# Editing a minibinder against a ferric uptake regulation protein

The target was the ferric uptake regulation protein from Thermodesulfobacteriota: MDLEKELEEKRALLKEKGIVLTTPRLIILEYLLEHRIHPTAEEIYQALKKRFPSLSLASIYNTLKLFTQLGIVVEFAIDKDKARYDINTNPHAHFKCLHCGQIYDLFNIPLPNYEELEGHKILMAQLYFYGICQRCLKER

The starting design was a 70-residue minibinder: SRLRRRVRRAARSRSRPLRRFLRRLVRRVRRALRELAELFREQGLPVEIVMKVFFEFEGEAYEVVGRRRV

In silico complex, binder last:
Amino acid sequence: MDLEKELEEKRALLKEKGIVLTTPRLIILEYLLEHRIHPTAEEIYQALKKRFPSLSLASIYNTLKLFTQLGIVVEFAIDKDKARYDINTNPHAHFKCLHCGQIYDLFNIPLPNYEELEGHKILMAQLYFYGICQRCLKER
Amino acid sequence: SRLRRRVRRAARSRSRPLRRFLRRLVRRVRRALRELAELFREQGLPVEIVMKVFFEFEGEAYEVVGRRRV
């Protein structure tokens, strides 16, 4: 995927929604597009703090909350005690390796579609798998 | 048991329509987890599958969480 093209698409979506793309918001957006590693807010902070010393953890958290509300990222809870963020908002499953901790996207797993049930709206569904990845299986 | 705890919390409002909706949703989540478990059965390695479904009912947000090990 062309990073510049994808950045333009996200900028256009934010502009359409009337959201100012401040310098901190742009920095965080670019990080998410470049480093598709499903980061936590703390991981983003640690990665960016040396290059951008004025960027606070609070600012990152608030930006991620805003992006989640706008549908720019998806917040998910594959880890028990912390939120992770996925810039790829197309619905898909996630797999966490219990040996190495790596998180993988699973694009070919069908997610259940519950558009409506008795007239009530399902907002989203999230599907997680926990196991041992191919890389760790080879190293055993 | 985790699913039972989540359903009890969601039913705190004592709403009969909400409880009826939750029973149907829980049934669908259990069916989906069973079908997903079949897809992974032949791999022979332990896999835990977790499904979270978020919905809105009468202006409030709720979640149902289902778990199944293969």

The site centred on a target strand running from Leu123 to Gly131. The binder laid its own strand alongside, pairing through backbone hydrogen bonds. Its helix covered the target's Tyr114, Leu117, Glu118 and His120 in the preceding loop, then reached across to Leu127 and Phe129.

All the structures and effects here were computed, with predictions rather than assays deciding each outcome. Each step edited the best design so far, called the parent, and was compared with it. Edited residues are always the binder's.

## 1. Leu39→Arg and Phe40→Met

Both edits fell on the helix, where Leu39 had no lasting contact and Phe40 rested on the target's Phe129. Their predicted effect on binding was neutral, so the parent stayed.

Arg39 only grazed the target's Asn108, Ile109 and Pro110. Met40 still met Phe129, although the binder's Val47 lost touch with that ring. A flexible, nonpolar methionine could apparently stand in for phenylalanine.

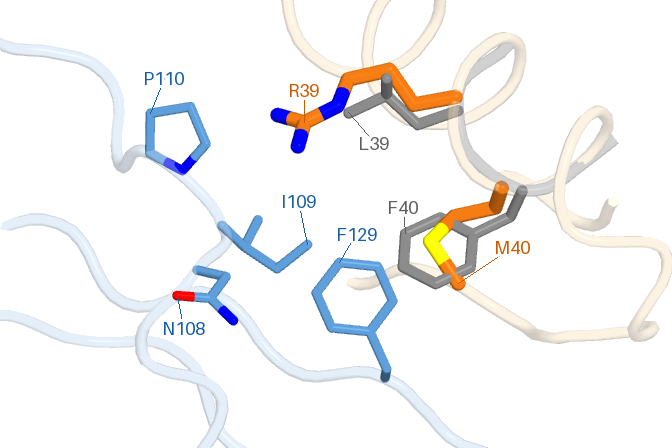
Leu39→Arg and Phe40→Met near the target's Asn108, Ile109, Pro110 and Phe129, with old side chains gray, new ones orange and target residues blue. Dashes in these pictures mark polar contacts in a single prediction; a bond that most other predictions lack is treated as absent in the text.

## 2. Phe21→Tyr and Phe40→Met

Earlier in the helix, Phe21 lay against the target's Leu117 and His120, while Phe40 touched Phe129. The variant was predicted to bind about as strongly as the parent and was set aside.

Tyr21 kept both partners and added Glu118, and Met40 behaved as before. Tyrosine preserves the aromatic ring, and its hydroxyl found no hydrogen bond to the target, which may explain the tie.

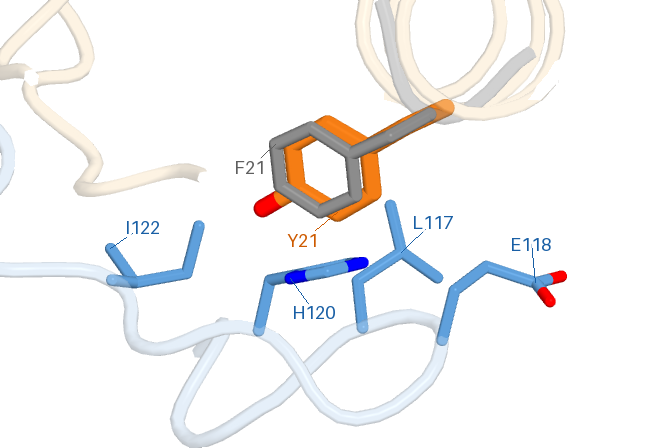
Phe21→Tyr beside the target's Leu117, Glu118 and His120.

## 3. Glu48→Asp and Glu56→Asp

These edits shortened acidic side chains on the strand. Glu48 had a backbone hydrogen bond to the target's Tyr130 and leaned on it. Glu56 had one to Lys121 and touched Leu123. It seemed that the pair left predicted affinity where it was, and neither was kept.

Asp48 preserved both interactions, whereas Asp56 merely brushed His120 and Lys121. That end of the strand pairing was probably dispensable.

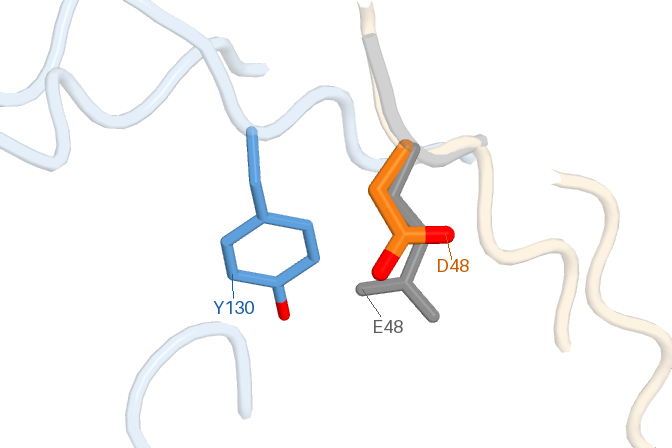
Glu48→Asp next to the target's Tyr130.

## 4. Lys52→Thr and Phe54→Leu

In mid-strand, Lys52 paired with the backbone of the target's Gln126 and lay across Tyr128. Phe54 paired with Leu123 and Met124 and covered Met124 and Gln126. The takeaway was that modelled binding held steady, leaving the parent in place.

Thr52 gave up Tyr128, Leu54 traded Gln126 for Leu123, and the binder's Leu25 picked up Tyr114. The backbone bonds all survived, and probably mattered more than these two side chains.

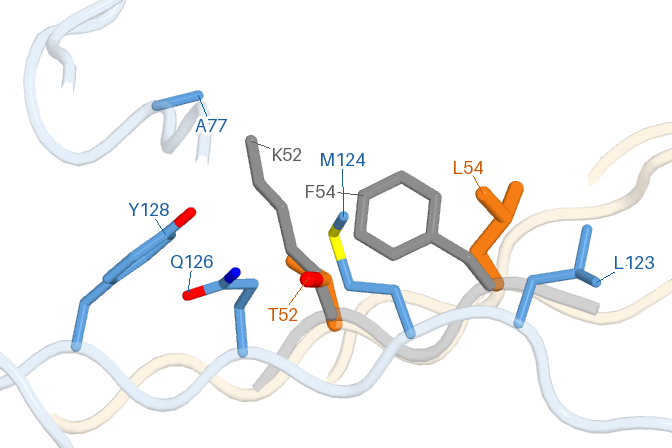
Lys52→Thr and Phe54→Leu facing the target's Leu123, Met124, Gln126 and Tyr128.

## 5. Met51→Leu and Phe57→Trp

Met51, on the strand, nestled against the target's Pro112 and Leu127. Phe57, farther along, touched His120. The computed effect on binding was positive, and this variant became the parent.

Both new residues kept the same partners, so the contacts alone did not explain the gain. Leucine is less flexible than methionine and may have settled more readily into the nonpolar patch, while tryptophan offers histidine a broader ring. Either could have been responsible.

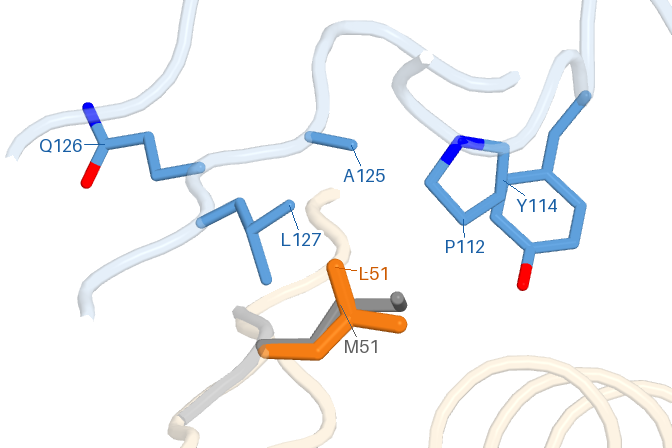
Met51→Leu among the target's Pro112, Tyr114 and Leu127.

## 6. Leu25→Asp and Phe40→Met

In the new parent, the helix's Leu25 sat against the target's Tyr114 and Leu117, and Phe40 remained on Phe129. The variant was expected to bind less strongly and was dropped.

Asp25 formed a hydrogen bond to His120 but lost both nonpolar contacts, while Met40 held Phe129. Since Met40 had been tolerated earlier, suspicion fell on aspartate. A charge is costly to bury against a greasy surface, and the hydrogen bond probably could not repay that.

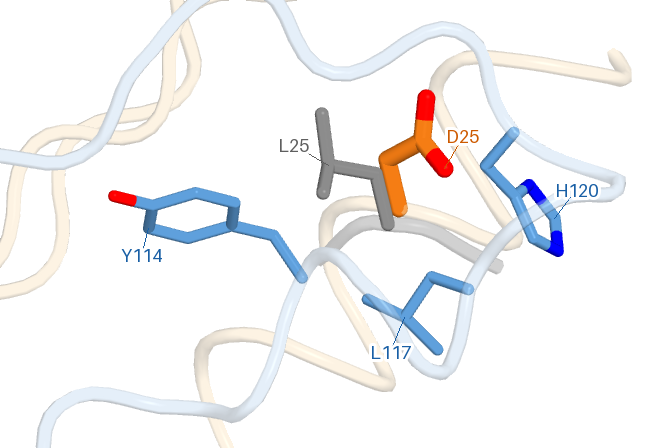
Leu25→Asp near the target's Tyr114, Leu117 and His120.

## 7. Ile49→Leu and Phe54→Leu

On the strand, Ile49 touched the target's Phe129, and Phe54 covered Met124 and Gln126. These edits appeared to leave predicted affinity lower, so the parent stood.

Leu49 still reached Phe129. Leu54 kept its backbone bonds and Met124 but lost Gln126. Because Leu54 had been part of a tie in step 4, position 49 was the likelier cause. Isoleucine branches close to the backbone and favors strands more than leucine does.

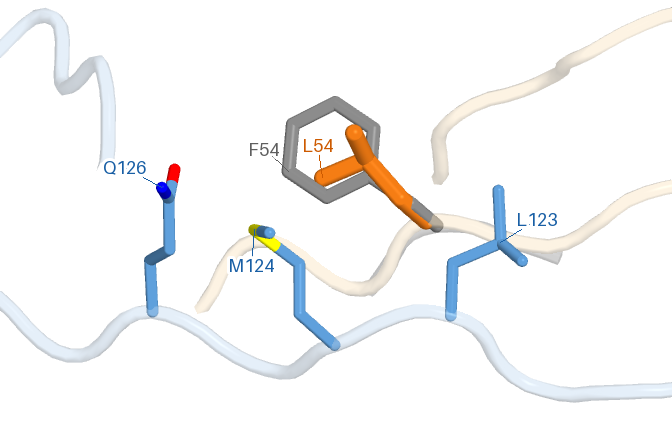
Phe54→Leu beside the target's Leu123, Met124 and Gln126.

## 8. Lys52→Leu and Phe55→His

Lys52 lay across the target's Tyr128, and Phe55, also on the strand, pressed against Ile122. In the prediction, binding deteriorated, and the edits were discarded.

Leu52 retained Tyr128 and the backbone bond to Gln126, and His55 still touched Ile122. Unchanged partners left the cause open. One plausible reading was that histidine's smaller, polar ring made a poorer companion for isoleucine.

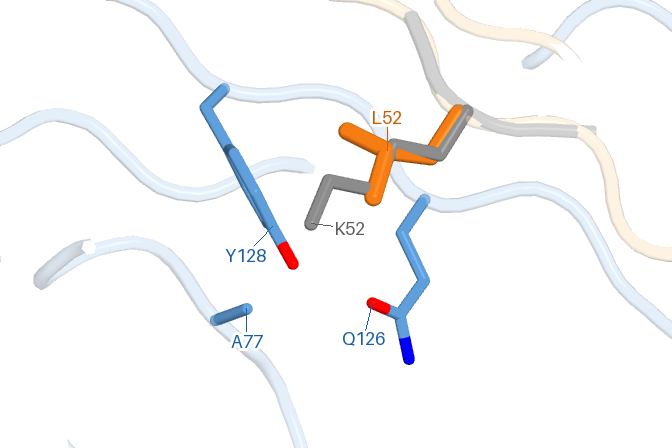
Lys52→Leu near the target's Gln126 and Tyr128.

## 9. Leu25→Phe and Phe55→Gln

Both positions faced the same region of the target, with Leu25 on Tyr114 and Leu117, and Phe55 on Ile122. The predicted effect on binding was strongly negative, and the parent was retained.

Phe25 lost Tyr114 and scarcely reached Leu117. Gln55 stayed on Ile122 and hydrogen-bonded to the backbone of His120, while the binder's Phe54 lost Gln126. The ring may have fitted poorly at 25, and 55 had again turned polar, but their shares of the loss could not be separated.

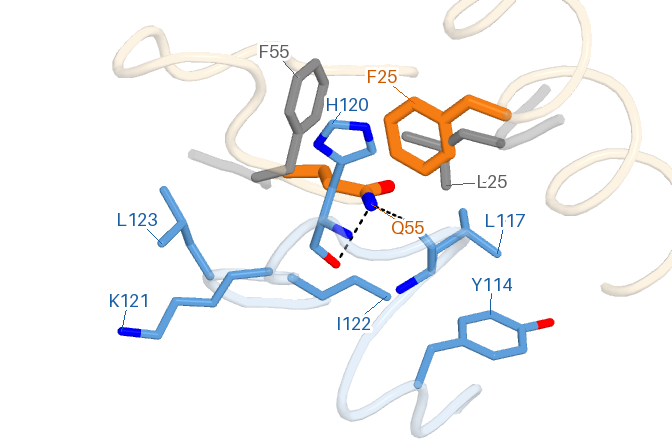
Leu25→Phe and Phe55→Gln around the target's Tyr114, Leu117, His120 and Ile122.

## 10. Leu36→Arg and Pro46→Asp

Leu36, on the helix, contacted the target's Leu127. Pro46, in the loop before the strand, only skimmed Tyr130 and Gly131. By prediction the variant bound about as strongly, and it went no further.

Arg36 left Leu127 for Phe129 and hydrogen-bonded to the backbone of Pro110, while Asp46 stayed peripheral. Arginine's long stem can cover nonpolar surface while its tip finds a polar partner, which perhaps made this an even exchange.

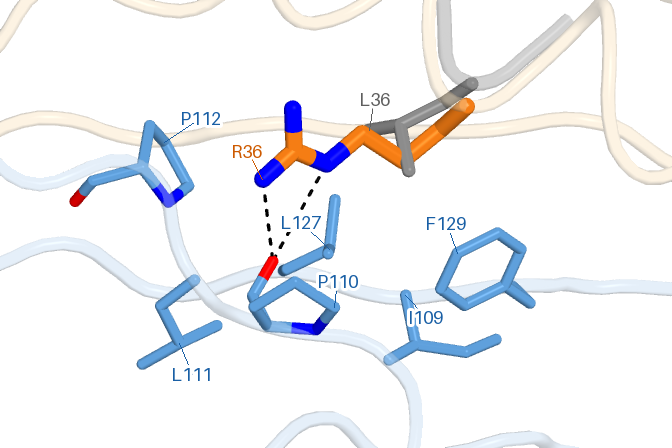
Leu36→Arg near the target's Pro110, Leu127 and Phe129.

## 11. Glu48→Val and Phe54→Ser

Glu48 leaned on the target's Tyr130 and Phe54 on Met124 and Gln126, each also pairing through its backbone. The edits seemed to leave computed affinity unchanged and were not carried forward.

Val48 reproduced the interactions with Tyr130. Ser54 shed the side-chain contacts but kept the backbone bonds to Leu123 and Met124. Unless valine masked a loss, position 54 contributed mainly through its backbone.

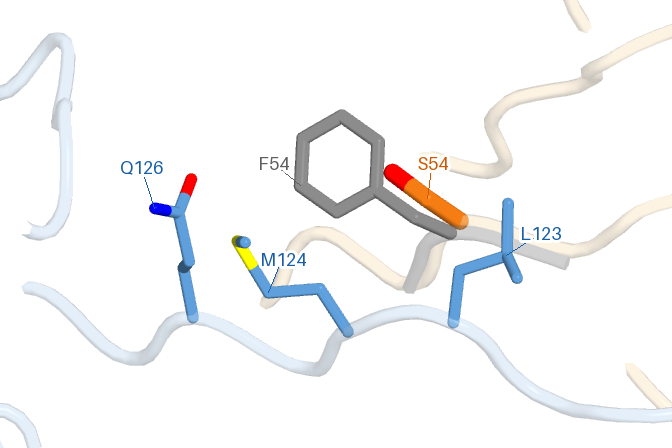
Phe54→Ser opposite the target's Leu123, Met124 and Gln126.

## 12. Leu51→Phe and Phe54→Leu

Leu51 occupied the patch formed by the target's Pro112 and Leu127, and Phe54 covered Met124 and Gln126. The takeaway here was that predicted binding weakened, so the parent remained.

Phe51 kept its partners and added Tyr114, Ala125 and Gln126. Leu54 touched Leu123 and Met124, and the binder's Glu48 stopped leaning on Tyr130. Given the tolerance seen at 54, the ring at 51 had probably crowded the interface. Touching more residues need not mean fitting better.

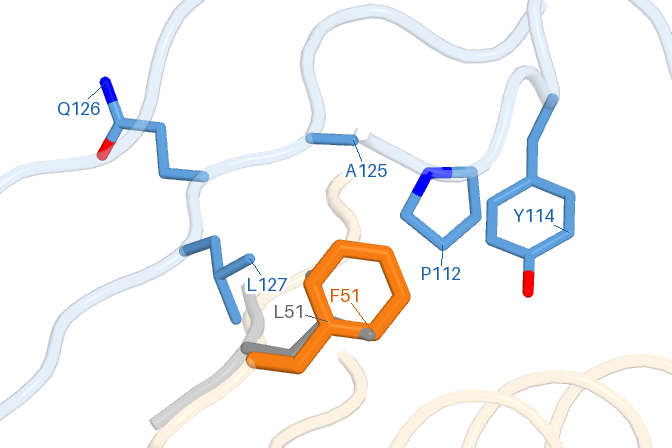
Leu51→Phe among the target's Pro112, Tyr114, Ala125, Gln126 and Leu127.

## 13. Ile49→Phe and Leu51→Asn

These residues shared one face of the strand, Ile49 against the target's Phe129 and Leu51 against Pro112 and Leu127. The modelled effect on binding was sharply negative, and both edits were dropped.

Phe49 stayed on Phe129. Asn51 kept Leu127, lost Pro112, and hydrogen-bonded to Tyr114 and the backbone of Gln126, while the binder's Val29 gained Tyr114. Burying a polar amide probably cost more than those bonds returned, though losing isoleucine at 49 may also have contributed.

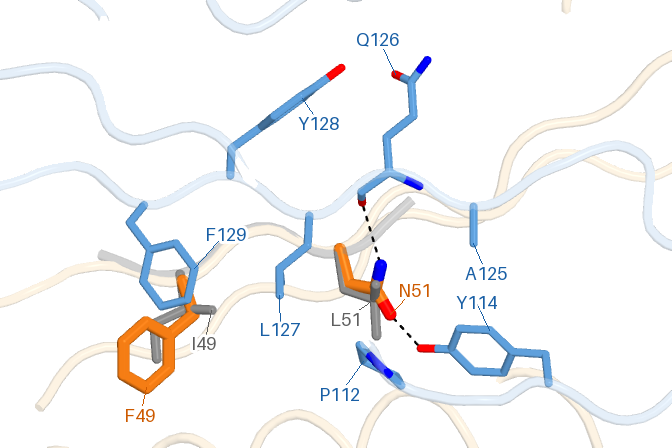
Ile49→Phe and Leu51→Asn facing the target's Pro112, Tyr114, Gln126, Leu127 and Phe129.

## 14. Pro46→Ser and Glu48→Phe

Where the loop entered the strand, Pro46 brushed the target's Tyr130 and Gly131, and Glu48 paired with and leaned on Tyr130. The variant was expected to bind much as the parent did and was not adopted.

The contacts stayed the same. Aspartate, valine and now phenylalanine had all kept the backbone bond at 48, suggesting that side-chain identity mattered little there.

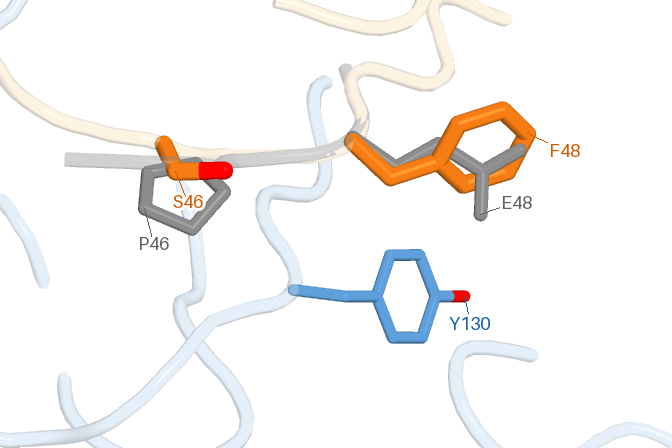
Pro46→Ser and Glu48→Phe near the target's Tyr130.

## 15. Ala32→Tyr and Val50→Tyr

The helix's Ala32 touched the target's Pro112. The strand's Val50 paired with Tyr128 and lay against it and Tyr130. Predicted affinity seemed to stay where it was, and the parent stayed too.

Tyr32 added Leu127 and a hydrogen bond to the backbone of Pro110, while Tyr50 kept valine's interactions. Elsewhere in the binder, Leu36 gained Phe129 and Glu48 lost its side-chain contact with Tyr130. There was apparently room for both rings, but no net reward.

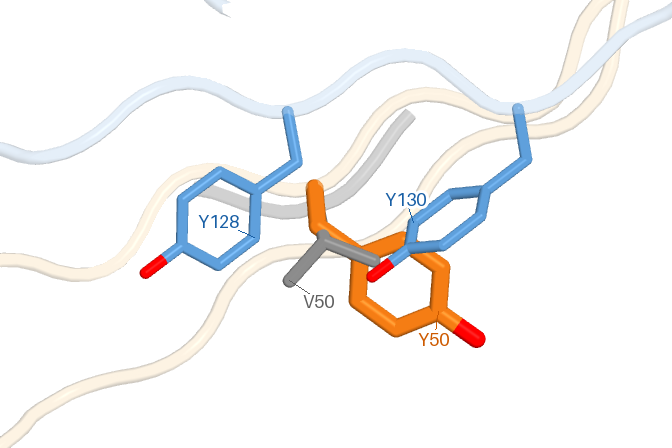
Val50→Tyr beside the target's Tyr128 and Tyr130.

## 16. Arg4→Gly and Phe40→Met

Arg4, in the binder's opening loop, had no consistent contact with the target, while Phe40 rested on Phe129. In the prediction, binding improved, and this variant became the parent.

Gly4 made a backbone hydrogen bond to the target's Gln69, the binder's Leu3 gained Met124, and Met40 held Phe129. Glycine's flexibility may have let the loop settle onto the target. Met40 had accompanied no earlier gain, which pointed toward Gly4, although that edit was never tried alone.

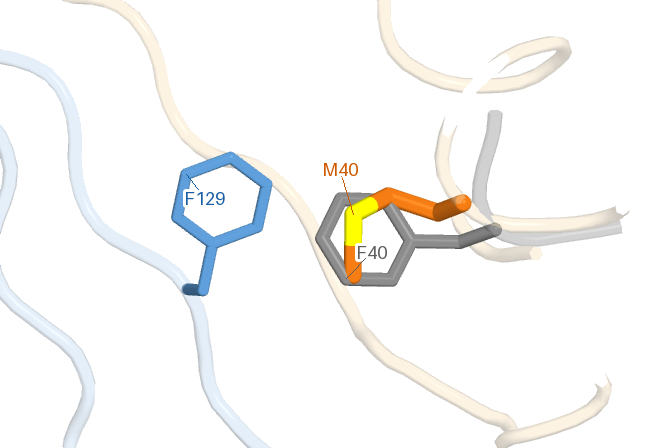
Phe40→Met against the target's Phe129.

## 17. Leu3→Phe and Pro46→Asp

Leu3 now lay on the target's Leu123 and Met124, and Pro46 still skirted Tyr130 and Gly131. The computed effect on binding was neutral, so neither edit was kept.

Phe3 touched the same residues as leucine, and Asp46 remained marginal. Either nonpolar side chain at 3 seemed able to cover this patch.

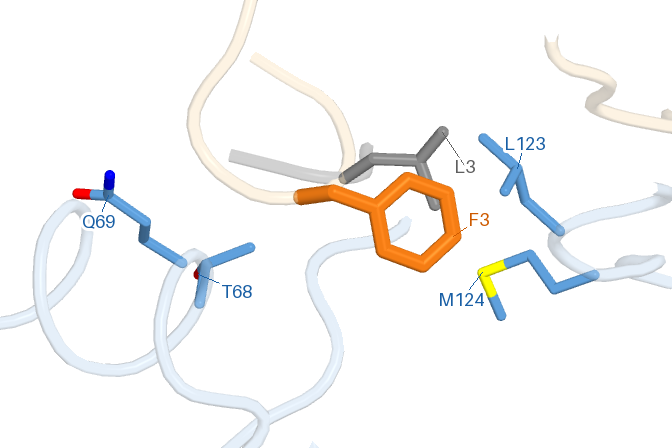
Leu3→Phe near the target's Gln69, Leu123 and Met124.

## What this target wanted from a binder

The best design came from step 16 and carried Arg4→Gly, Phe40→Met, Met51→Leu and Phe57→Trp: SRLGRRVRRAARSRSRPLRRFLRRLVRRVRRALRELAELMREQGLPVEIVLKVFFEWEGEAYEVVGRRRV

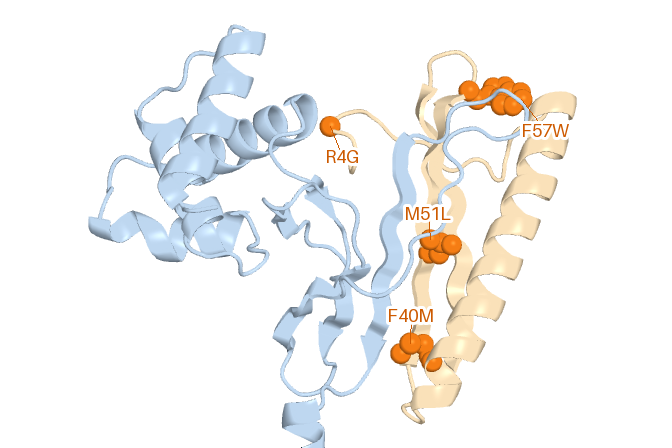
The whole final complex, with the target pale blue, the binder pale orange and side chains that differ from the start as orange spheres.

This design was predicted to bind better than the start, with a confidently modelled interface. Because edits came in pairs, the preferences at individual positions remained inferences.

The predictions favored a binder strand paired with the target's through the backbones of positions 48, 50, 52 and 54. Side chains there seemed fairly forgiving, especially at 48 and 54. The intervening positions appeared more demanding, and were best served by Ile49 on the target's Phe129, Leu51 on Pro112 and Leu127, and Phe55 on Ile122. Trp57, against His120, came with one of the gains.

On the helix, the predictions favored leucine at 25 against the target's Leu117, with phenylalanine or tyrosine at 21 and methionine or phenylalanine at 40. The binder's Val53 and Arg28 on the target's Tyr114, and Arg24 in a salt bridge with Glu118, also carried the interface but were never varied. The opening loop did best with glycine at 4 beside a nonpolar residue at 3.

The edits to avoid, by these predictions, were polar or charged side chains at 25, 51 and 55, bulky rings at 25 and 51, and leucine or phenylalanine at 49. In that nonpolar core, new hydrogen bonds never made up for losing a well-fitted hydrophobic side chain.